User: A tryptophan sits in a loop of my target, a bacterial ferredoxin, beside a short helix. How does this nanobody meet it?

Target sequence: MTQITYVEASGQSTTVDLPDGWNLMQGAIANGVEGILGECGGSCACATCHCYVDEARLGDLPPASEAELDMLENVAAERRATSRLACQLKASPALAGLILNLPAIQE

Starting nanobody: QVQLVESGGGSVQAGGSLRLSCAASGNLSNWRIMGWFRQGPGKEREGVASIDIRSGYTYYTDSVKGRFTISQDNAKNTIYLQMNSLKPEDTAMYFCAGFLRDPSGPNPRPATFYWGRGTQVTVSS

Here is the predicted structure of the unmutated complex.
Amino acid sequence: MTQITYVEASGQSTTVDLPDGWNLMQGAIANGVEGILGECGGSCACATCHCYVDEARLGDLPPASEAELDMLENVAAERRATSRLACQLKASPALAGLILNLPAIQE
Amino acid sequence: QVQLVESGGGSVQAGGSLRLSCAASGNLSNWRIMGWFRQGPGKEREGVASIDIRSGYTYYTDSVKGRFTISQDNAKNTIYLQMNSLKPEDTAMYFCAGFLRDPSGPNPRPATFYWGRGTQVTVSS
Repeated sequence: MTQITYVEASGQSTTVDLPDGWNLMQGAIANGVEGILGECGGSCACATCHCYVDEARLGDLPPASEAELDMLENVAAERRATSRLACQLKASPALAGLILNLPAIQE
Repeated sequence: QVQLVESGGGSVQAGGSLRLSCAASGNLSNWRIMGWFRQGPGKEREGVASIDIRSGYTYYTDSVKGRFTISQDNAKNTIYLQMNSLKPEDTAMYFCAGFLRDPSGPNPRPATFYWGRGTQVTVSS
């Protein structure tokens, strides 16, 4: 189990224990976190799971694929250097304690 | 008490099929994302397939795409894993698991993750 914290645009924080191998979008959806829609089921075919990773943790993440980078061009909120798609991040011990800040809009 | 009860495991020859069932306690609509995990001999437990109970969207690990199908039956409070074209590498203990959100609680966040006891699947060559 890997602990992930979701911070909504409102400031509301939700901490979830997520089984390793599940993506971080699934944790948010399972817990009713506002600001992640997950319309494509995590196939990287839509940009509705946009999040901002804590800058200090960027080095713990796998590099974004070309498909993810292309999809990040389509996010509704401001794209930042910390922008990732939550569905492309999988729970693992390397991500323990990761904080995802969620944009106010996804479409 | 929260329970996830798997059934349908067994032995089958390569190329065969099995259907696993997982009976969930309570109303299936209180579960958010449910799925199947497996653990082969000497391996880490890995996710196999999952389903978002509300939307019906499904997720599969690459090694089972096109061969396994996860589904739900809300009337029976059950999810299923149809496993076709089975291979010896599919041999594992298969676990049902998922997030339950108790709607009766004063604050339903966060959902709690529960594991079943597992059912053995053995695929012989």

Expert: The structures and binding outcomes here are all computed, not measured. Numbering runs sequentially along each chain, without an antibody scheme.

The target's Trp22 is surrounded by the nanobody's Ile33, Phe37, Ser50, Phe99 and Phe113. The neighbouring target helix, including Gln26 and Ala30, meets all three CDR loops. This design is our first template, the best so far, on which each round builds.

User: The first round changes the nanobody's Tyr57 to Arg and Phe99 to Gln. What happens?

Expert: Predicted binding is greatly reduced. Tyr57, in CDR2, hydrogen-bonds to the backbone of the target's Glu39, while Phe99, in CDR3, covers the target's Val16, Leu18, Pro19, Trp22 and Ala30. Polar glutamine probably suits that greasy patch poorly, but the variant has no reliable placement, so its contacts are unknown.

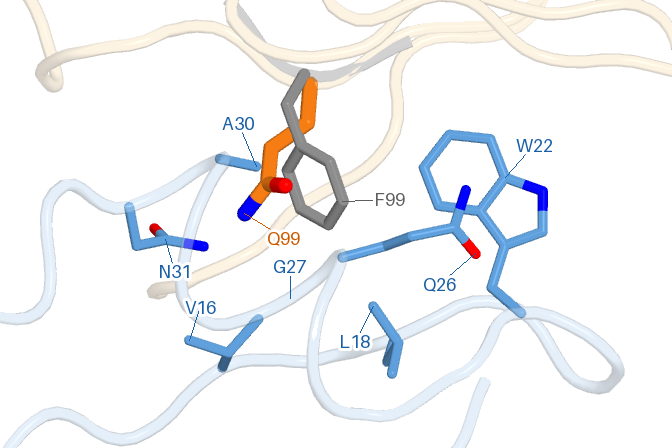
Phe99 to Gln, overlaid on the template's pose near target Leu18, Trp22 and Ala30, with the old side chain gray, the new one orange and target residues blue. The close-ups each come from a single predicted structure, whose polar contacts are dashed; the discussion ignores those that don't recur across predictions.

User: What about Tyr59 to Arg with Phe113 to Tyr?

Expert: That is a large predicted loss, again without a trustworthy pose. Tyr59, in CDR2, lies against the target's Met25, Gln26 and Gly41, and Phe113, in CDR3, against its Met1, Pro19 and Trp22. Both changes may bring polar groups where they lack partners.

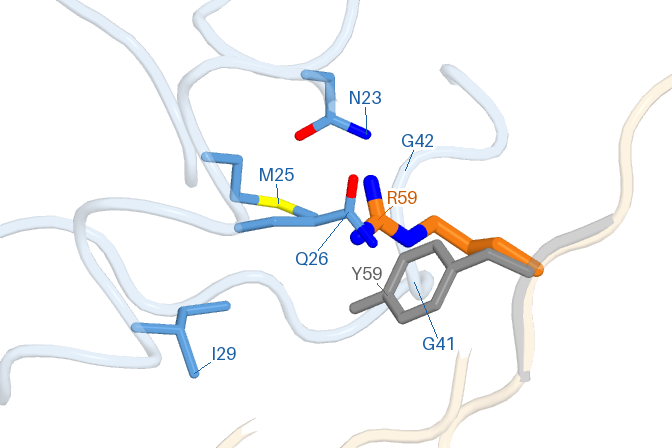
Tyr59 to Arg, overlaid on the template's pose near target Met25, Gln26 and Gly41.

User: Suppose Ile33, Phe99 and Arg101 all go to Leu?

Expert: The trio is predicted to be very harmful. Ile33, in CDR1, contacts the target's Trp22, Gln26, Ile29 and Ala30, whereas Arg101 only grazes its Gly32. Leucine keeps positions 33 and 99 hydrophobic, so shape may matter too, though the new arrangement is uncertain.

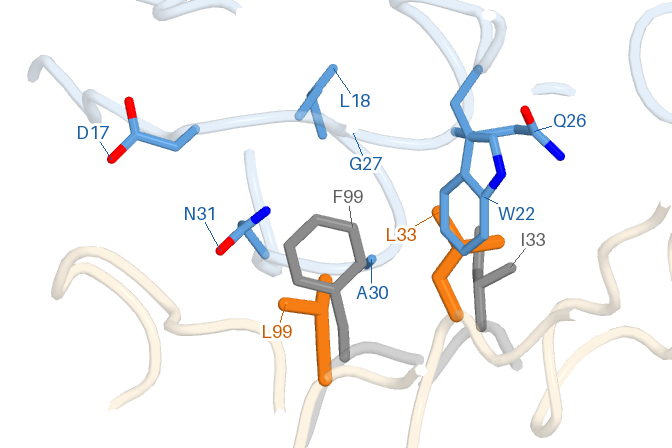
Phe99 to Leu and Ile33 to Leu, near target Leu18, Trp22 and Ala30.

User: And Asn30 to Tyr with Tyr57 to Arg?

Expert: Predicted binding is reduced. The nanobody's Asn30 has no steady target contact to lose. Arginine might seem a natural partner for the target's Glu39, but no dependable pose emerges to support a salt bridge.

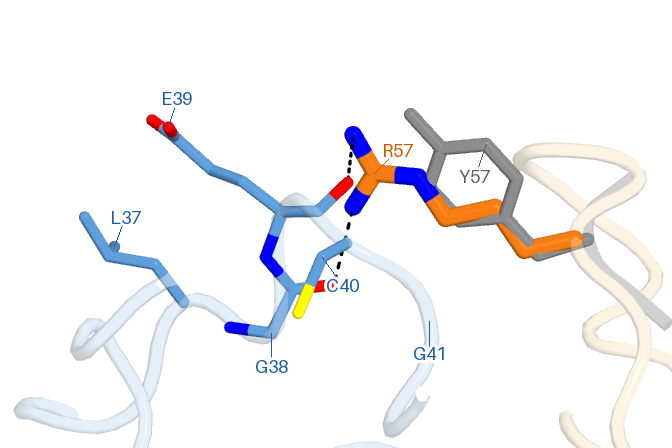
Tyr57 to Arg, near target Glu39, Cys40 and Gly41.

User: Next come Asp52 to Tyr, Tyr57 to Ile and Phe113 to Asn.

Expert: This variant is far inferior by the score, and its position is unresolved. Asp52 only brushes the target's Ile29, but the other changes remove two contacting rings. Small, polar asparagine would probably cover the target's Pro19 and Trp22 poorly.

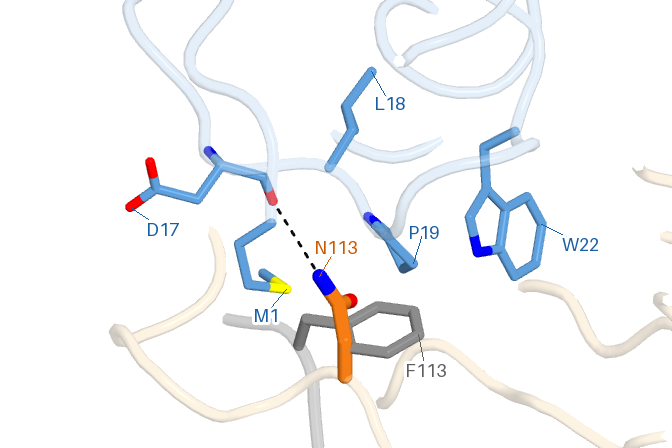
Phe113 to Asn, near target Met1, Pro19 and Trp22.

User: How about Arg32 to Met, Ser50 to Gln and Tyr57 to His?

Expert: They give a predicted loss, with no clear docking. Arg32 rests on the target's Ala30. Ser50 fits against the target's Trp22 and hydrogen-bonds to its Gln26, a spot where a longer side chain may not fit.

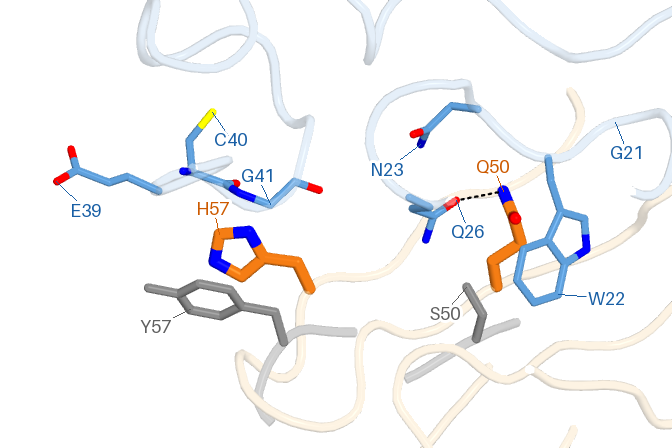
Tyr57 to His and Ser50 to Gln, near target Trp22, Gln26 and Glu39.

User: What of Arg32 to Tyr, Tyr59 to His and Arg109 to Lys?

Expert: The set is predicted to be harmful. Arg109, in CDR3, forms a salt bridge with the target's Glu8 and a hydrogen bond to its Gly32 backbone. Lysine keeps the charge but may not reach both partners. Without a settled pose, I cannot single it out.

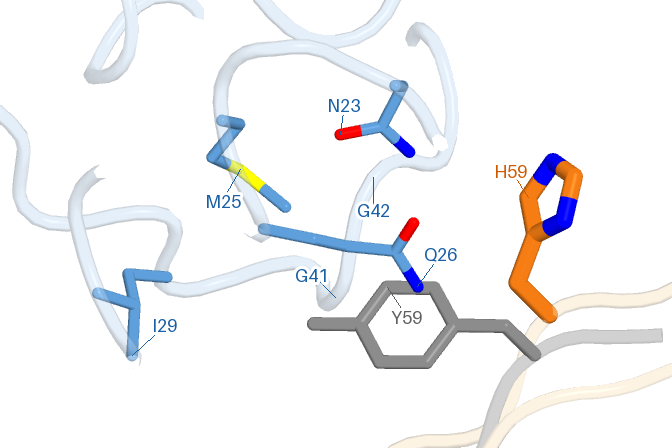
Tyr59 to His, near target Met25, Gln26 and Gly41.

User: And Phe99 to Ser with Pro110 to Arg?

Expert: Predicted binding is reduced, and the placement is unreliable. Pro110 only skims the target's Thr15 and Asn31. Serine at 99 would presumably leave much of the hydrophobic patch beside the target's Trp22 uncovered.

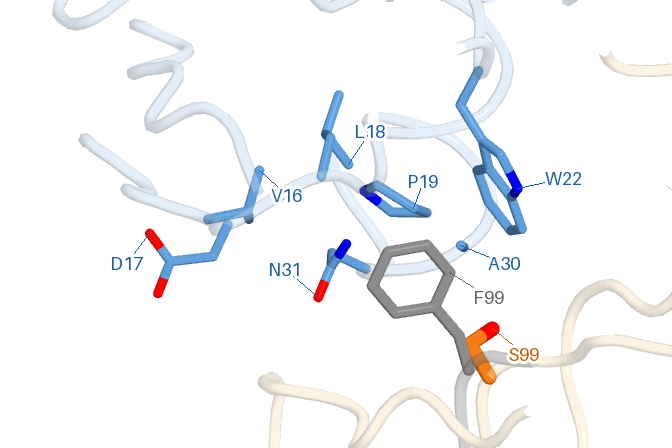
Phe99 to Ser, near target Leu18, Pro19 and Trp22.

User: What do Ser50 to Tyr and Tyr59 to His do?

Expert: They bring a large predicted loss and no convincing pose. Both original residues touch the target's Gln26. A ring at 50 could crowd it, while histidine at 59 offers the helix less nonpolar surface.

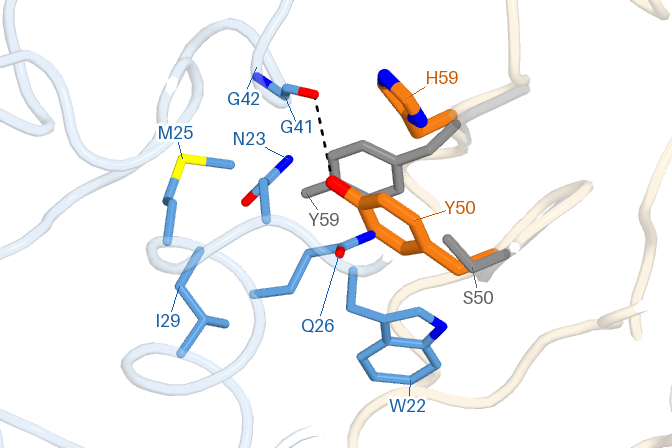
Tyr59 to His and Ser50 to Tyr, near target Trp22, Met25 and Gln26.

User: Now Arg32 to Ile, Ile33 to Val and Tyr57 to Leu?

Expert: Predicted binding is sharply reduced. Valine may be too short to span the target's Trp22 and helix as Ile33 does, and leucine lacks the flat face Tyr57 offers the target's Gly41. The variant's own contacts are undetermined.

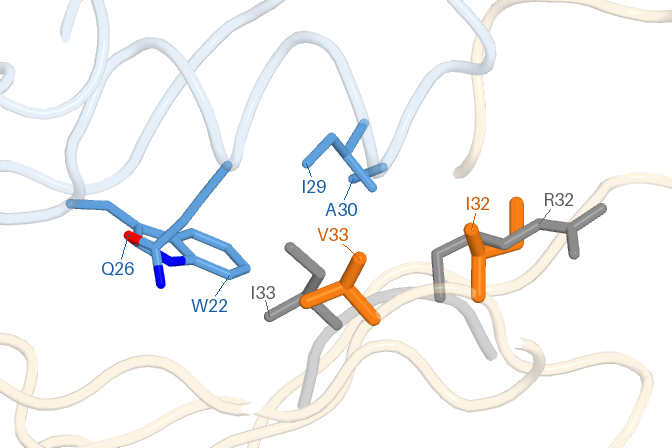
Ile33 to Val and Arg32 to Ile, near target Trp22, Ile29 and Ala30.

User: Take Arg32 to His, Tyr59 to Glu and Phe99 to Ile.

Expert: That combination is far inferior by the score, with no credible pose. Two more contacting rings are lost, and glutamate would put a charge beside the target's nonpolar Met25, which is plausibly costly.

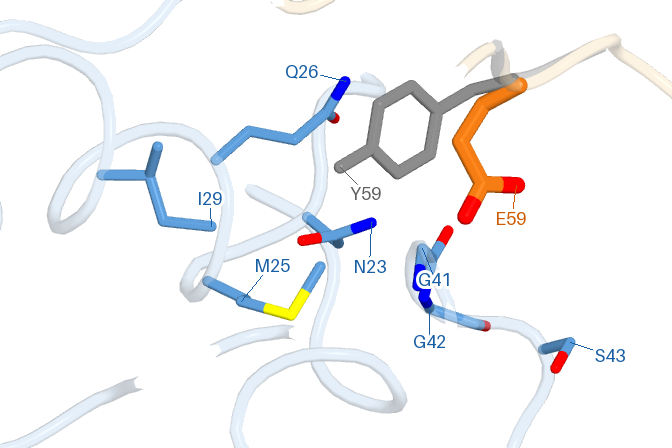
Tyr59 to Glu, overlaid on the template's pose near target Met25, Gln26 and Gly41.

User: What about Asp52 to Asn, Tyr57 to Arg and Pro110 to Arg?

Expert: A large predicted loss follows, and the docking stays uncertain. Only Tyr57 has substantial target contacts among these three. Arginine there has now appeared in three losing variants, though never alone.

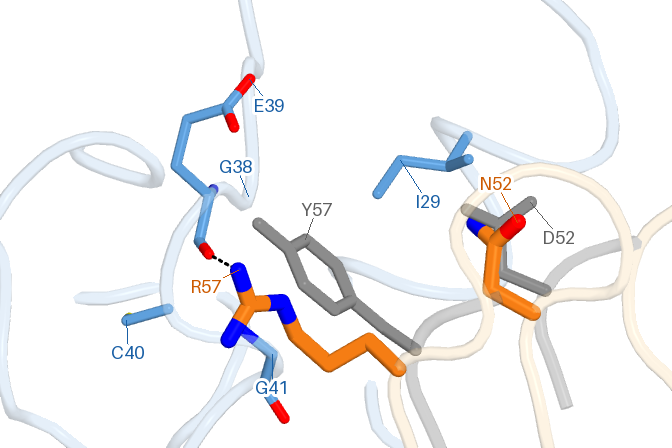
Tyr57 to Arg and Asp52 to Asn, near target Ile29, Glu39 and Gly41.

User: And Tyr57 to Phe, Pro110 to Tyr and Ala111 to Leu?

Expert: These are predicted to be very harmful. Phenylalanine drops the hydroxyl of Tyr57, while the backbone of Ala111 hydrogen-bonds to the target's Asn31. Two bulkier residues might displace that stretch of CDR3, but there is no firm pose to check.

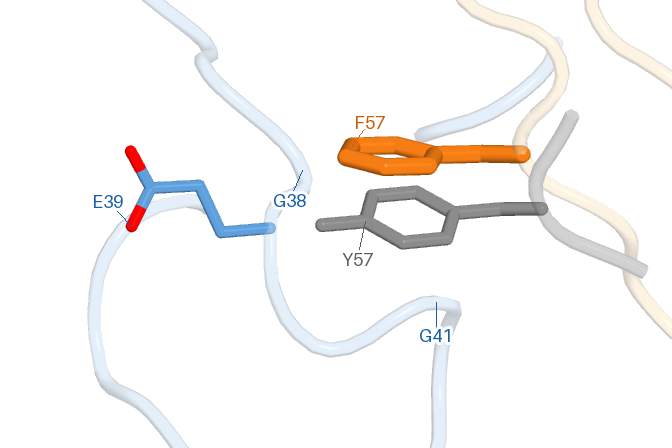
Tyr57 to Phe, near target Gly38, Glu39 and Gly41.

User: How do Ile33 to Tyr, Tyr57 to Phe and Phe99 to Tyr fare?

Expert: Predicted binding is improved, and this becomes the template. Tyr33 keeps the same target partners as isoleucine. Phe57 loses the hydrogen bond to the target's Glu39 and lies against its Cys40 and Gly41. Tyr99 gives up the target's Val16, keeps the rest of the patch and adds a hydrogen bond to its Asp17 backbone.

Elsewhere, Arg109 switches its hydrogen bond from the target's Gly32 to Asn31, and Arg32 and Tyr59 loosen from the target's Ala30 and Met25. Keeping a ring at 99 while adding a polar anchor may help, but the three changes share the credit. Phe57 also featured in the previous loss, which shows how much accompanying changes matter.

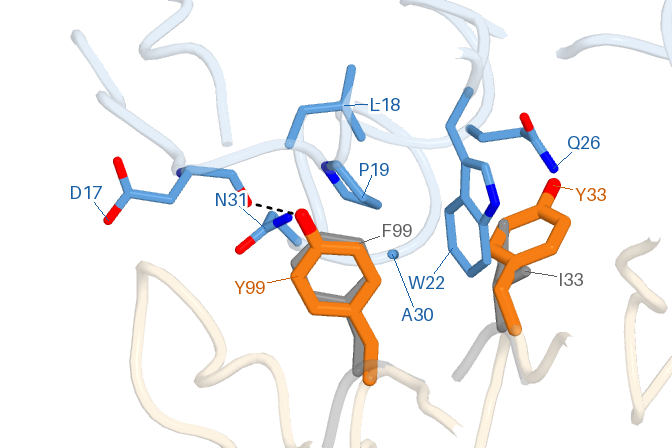
Phe99 to Tyr and Ile33 to Tyr, near target Asp17, Trp22 and Ala30.

User: From there, Arg32 to Ile, Tyr33 to Ile and Ser50 to Arg?

Expert: Predicted binding is greatly reduced, with no reliable placement. Arg32 now hardly reaches the target, and Ile33 restores the starting residue. Suspicion therefore falls on the long, charged arginine replacing Ser50 beside the target's Trp22, although it is not isolated.

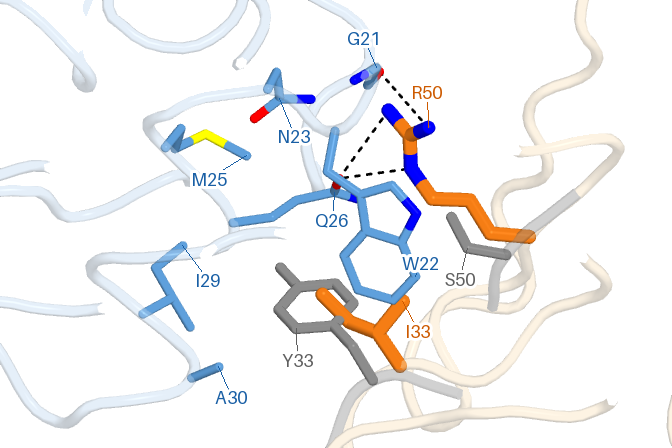
Tyr33 to Ile and Ser50 to Arg, near target Trp22 and Gln26.

User: What about Tyr33 to Met with Pro110 to Lys?

Expert: The pair gives a predicted gain and is carried into the template. Met33 keeps the target's Trp22 and Gln26 but releases its Ile29 and Ala30. Lys110 trades proline's contact with the target's Val16 for a hydrogen bond to the backbone of Thr15, in a strand.

Arg32 and Tyr59 regain the target's Ala30 and Met25, and Phe57 shifts from its Cys40 to Glu39, while Tyr99 loses the target's Leu18. Flexible methionine may let its neighbours settle, or the lysine's bond may matter more.

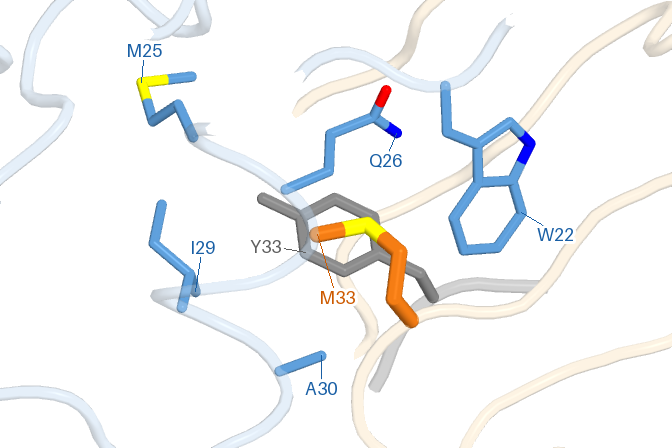
Tyr33 to Met, near target Trp22, Gln26 and Ala30.

User: And Phe57 to Met, Tyr59 to Met and Phe113 to Pro?

Expert: The result is a large predicted loss, so the template stays. Met57 keeps the target's Gly41 but loses its Glu39, and Met59 retains tyrosine's partners. Pro113 picks up the target's Asp17 but leaves its Trp22. Arg109 and Lys110 lose their bonds to the target's Gly32 and Thr15 backbones. Met33 and Tyr99 gain some packing, apparently too little to offset the missing rings and hydrogen bonds.

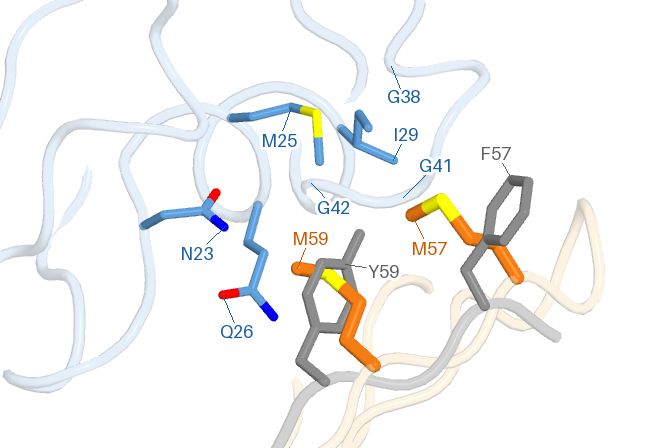
Tyr59 to Met and Phe57 to Met, near target Met25, Gln26 and Gly41.

User: Which design comes out best?

Expert: The one carrying Met33, Phe57, Tyr99 and Lys110. Its predicted binding is greatly improved over the start, and its modelled interface is moderately confident.

Final nanobody: QVQLVESGGGSVQAGGSLRLSCAASGNLSNWRMMGWFRQGPGKEREGVASIDIRSGFTYYTDSVKGRFTISQDNAKNTIYLQMNSLKPEDTAMYFCAGYLRDPSGPNPRKATFYWGRGTQVTVSS

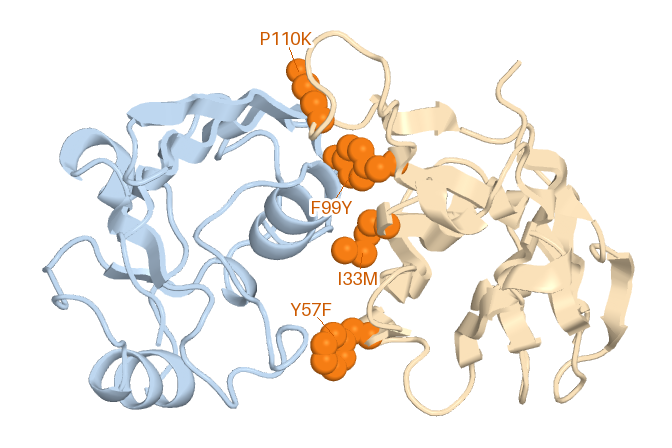
The final complex, with the target pale blue, the nanobody pale orange and side chains that differ from the start as orange spheres.

User: So what does this target want from a binder?

Expert: The predictions favor enclosing the target's Pro19 and Trp22 with rings at nanobody positions 37, 99 and 113, with Tyr99 also bonding to the target's Asp17 backbone. They favor methionine at 33 and a small serine at 50 against the target's Trp22 and Gln26, and aromatics at 57 and 59 over its Gly41 loop and helix. At the rim, Arg109 pairs with the target's Glu8, while Lys110 and the Ala111 backbone bond to its Thr15 and Asn31.

Avoid enlarging Ser50, removing the rings at 57, 59, 99 or 113, or putting charge at 57 or 59. Every round combines changes and Phe37 is never varied, so these preferences remain inferences.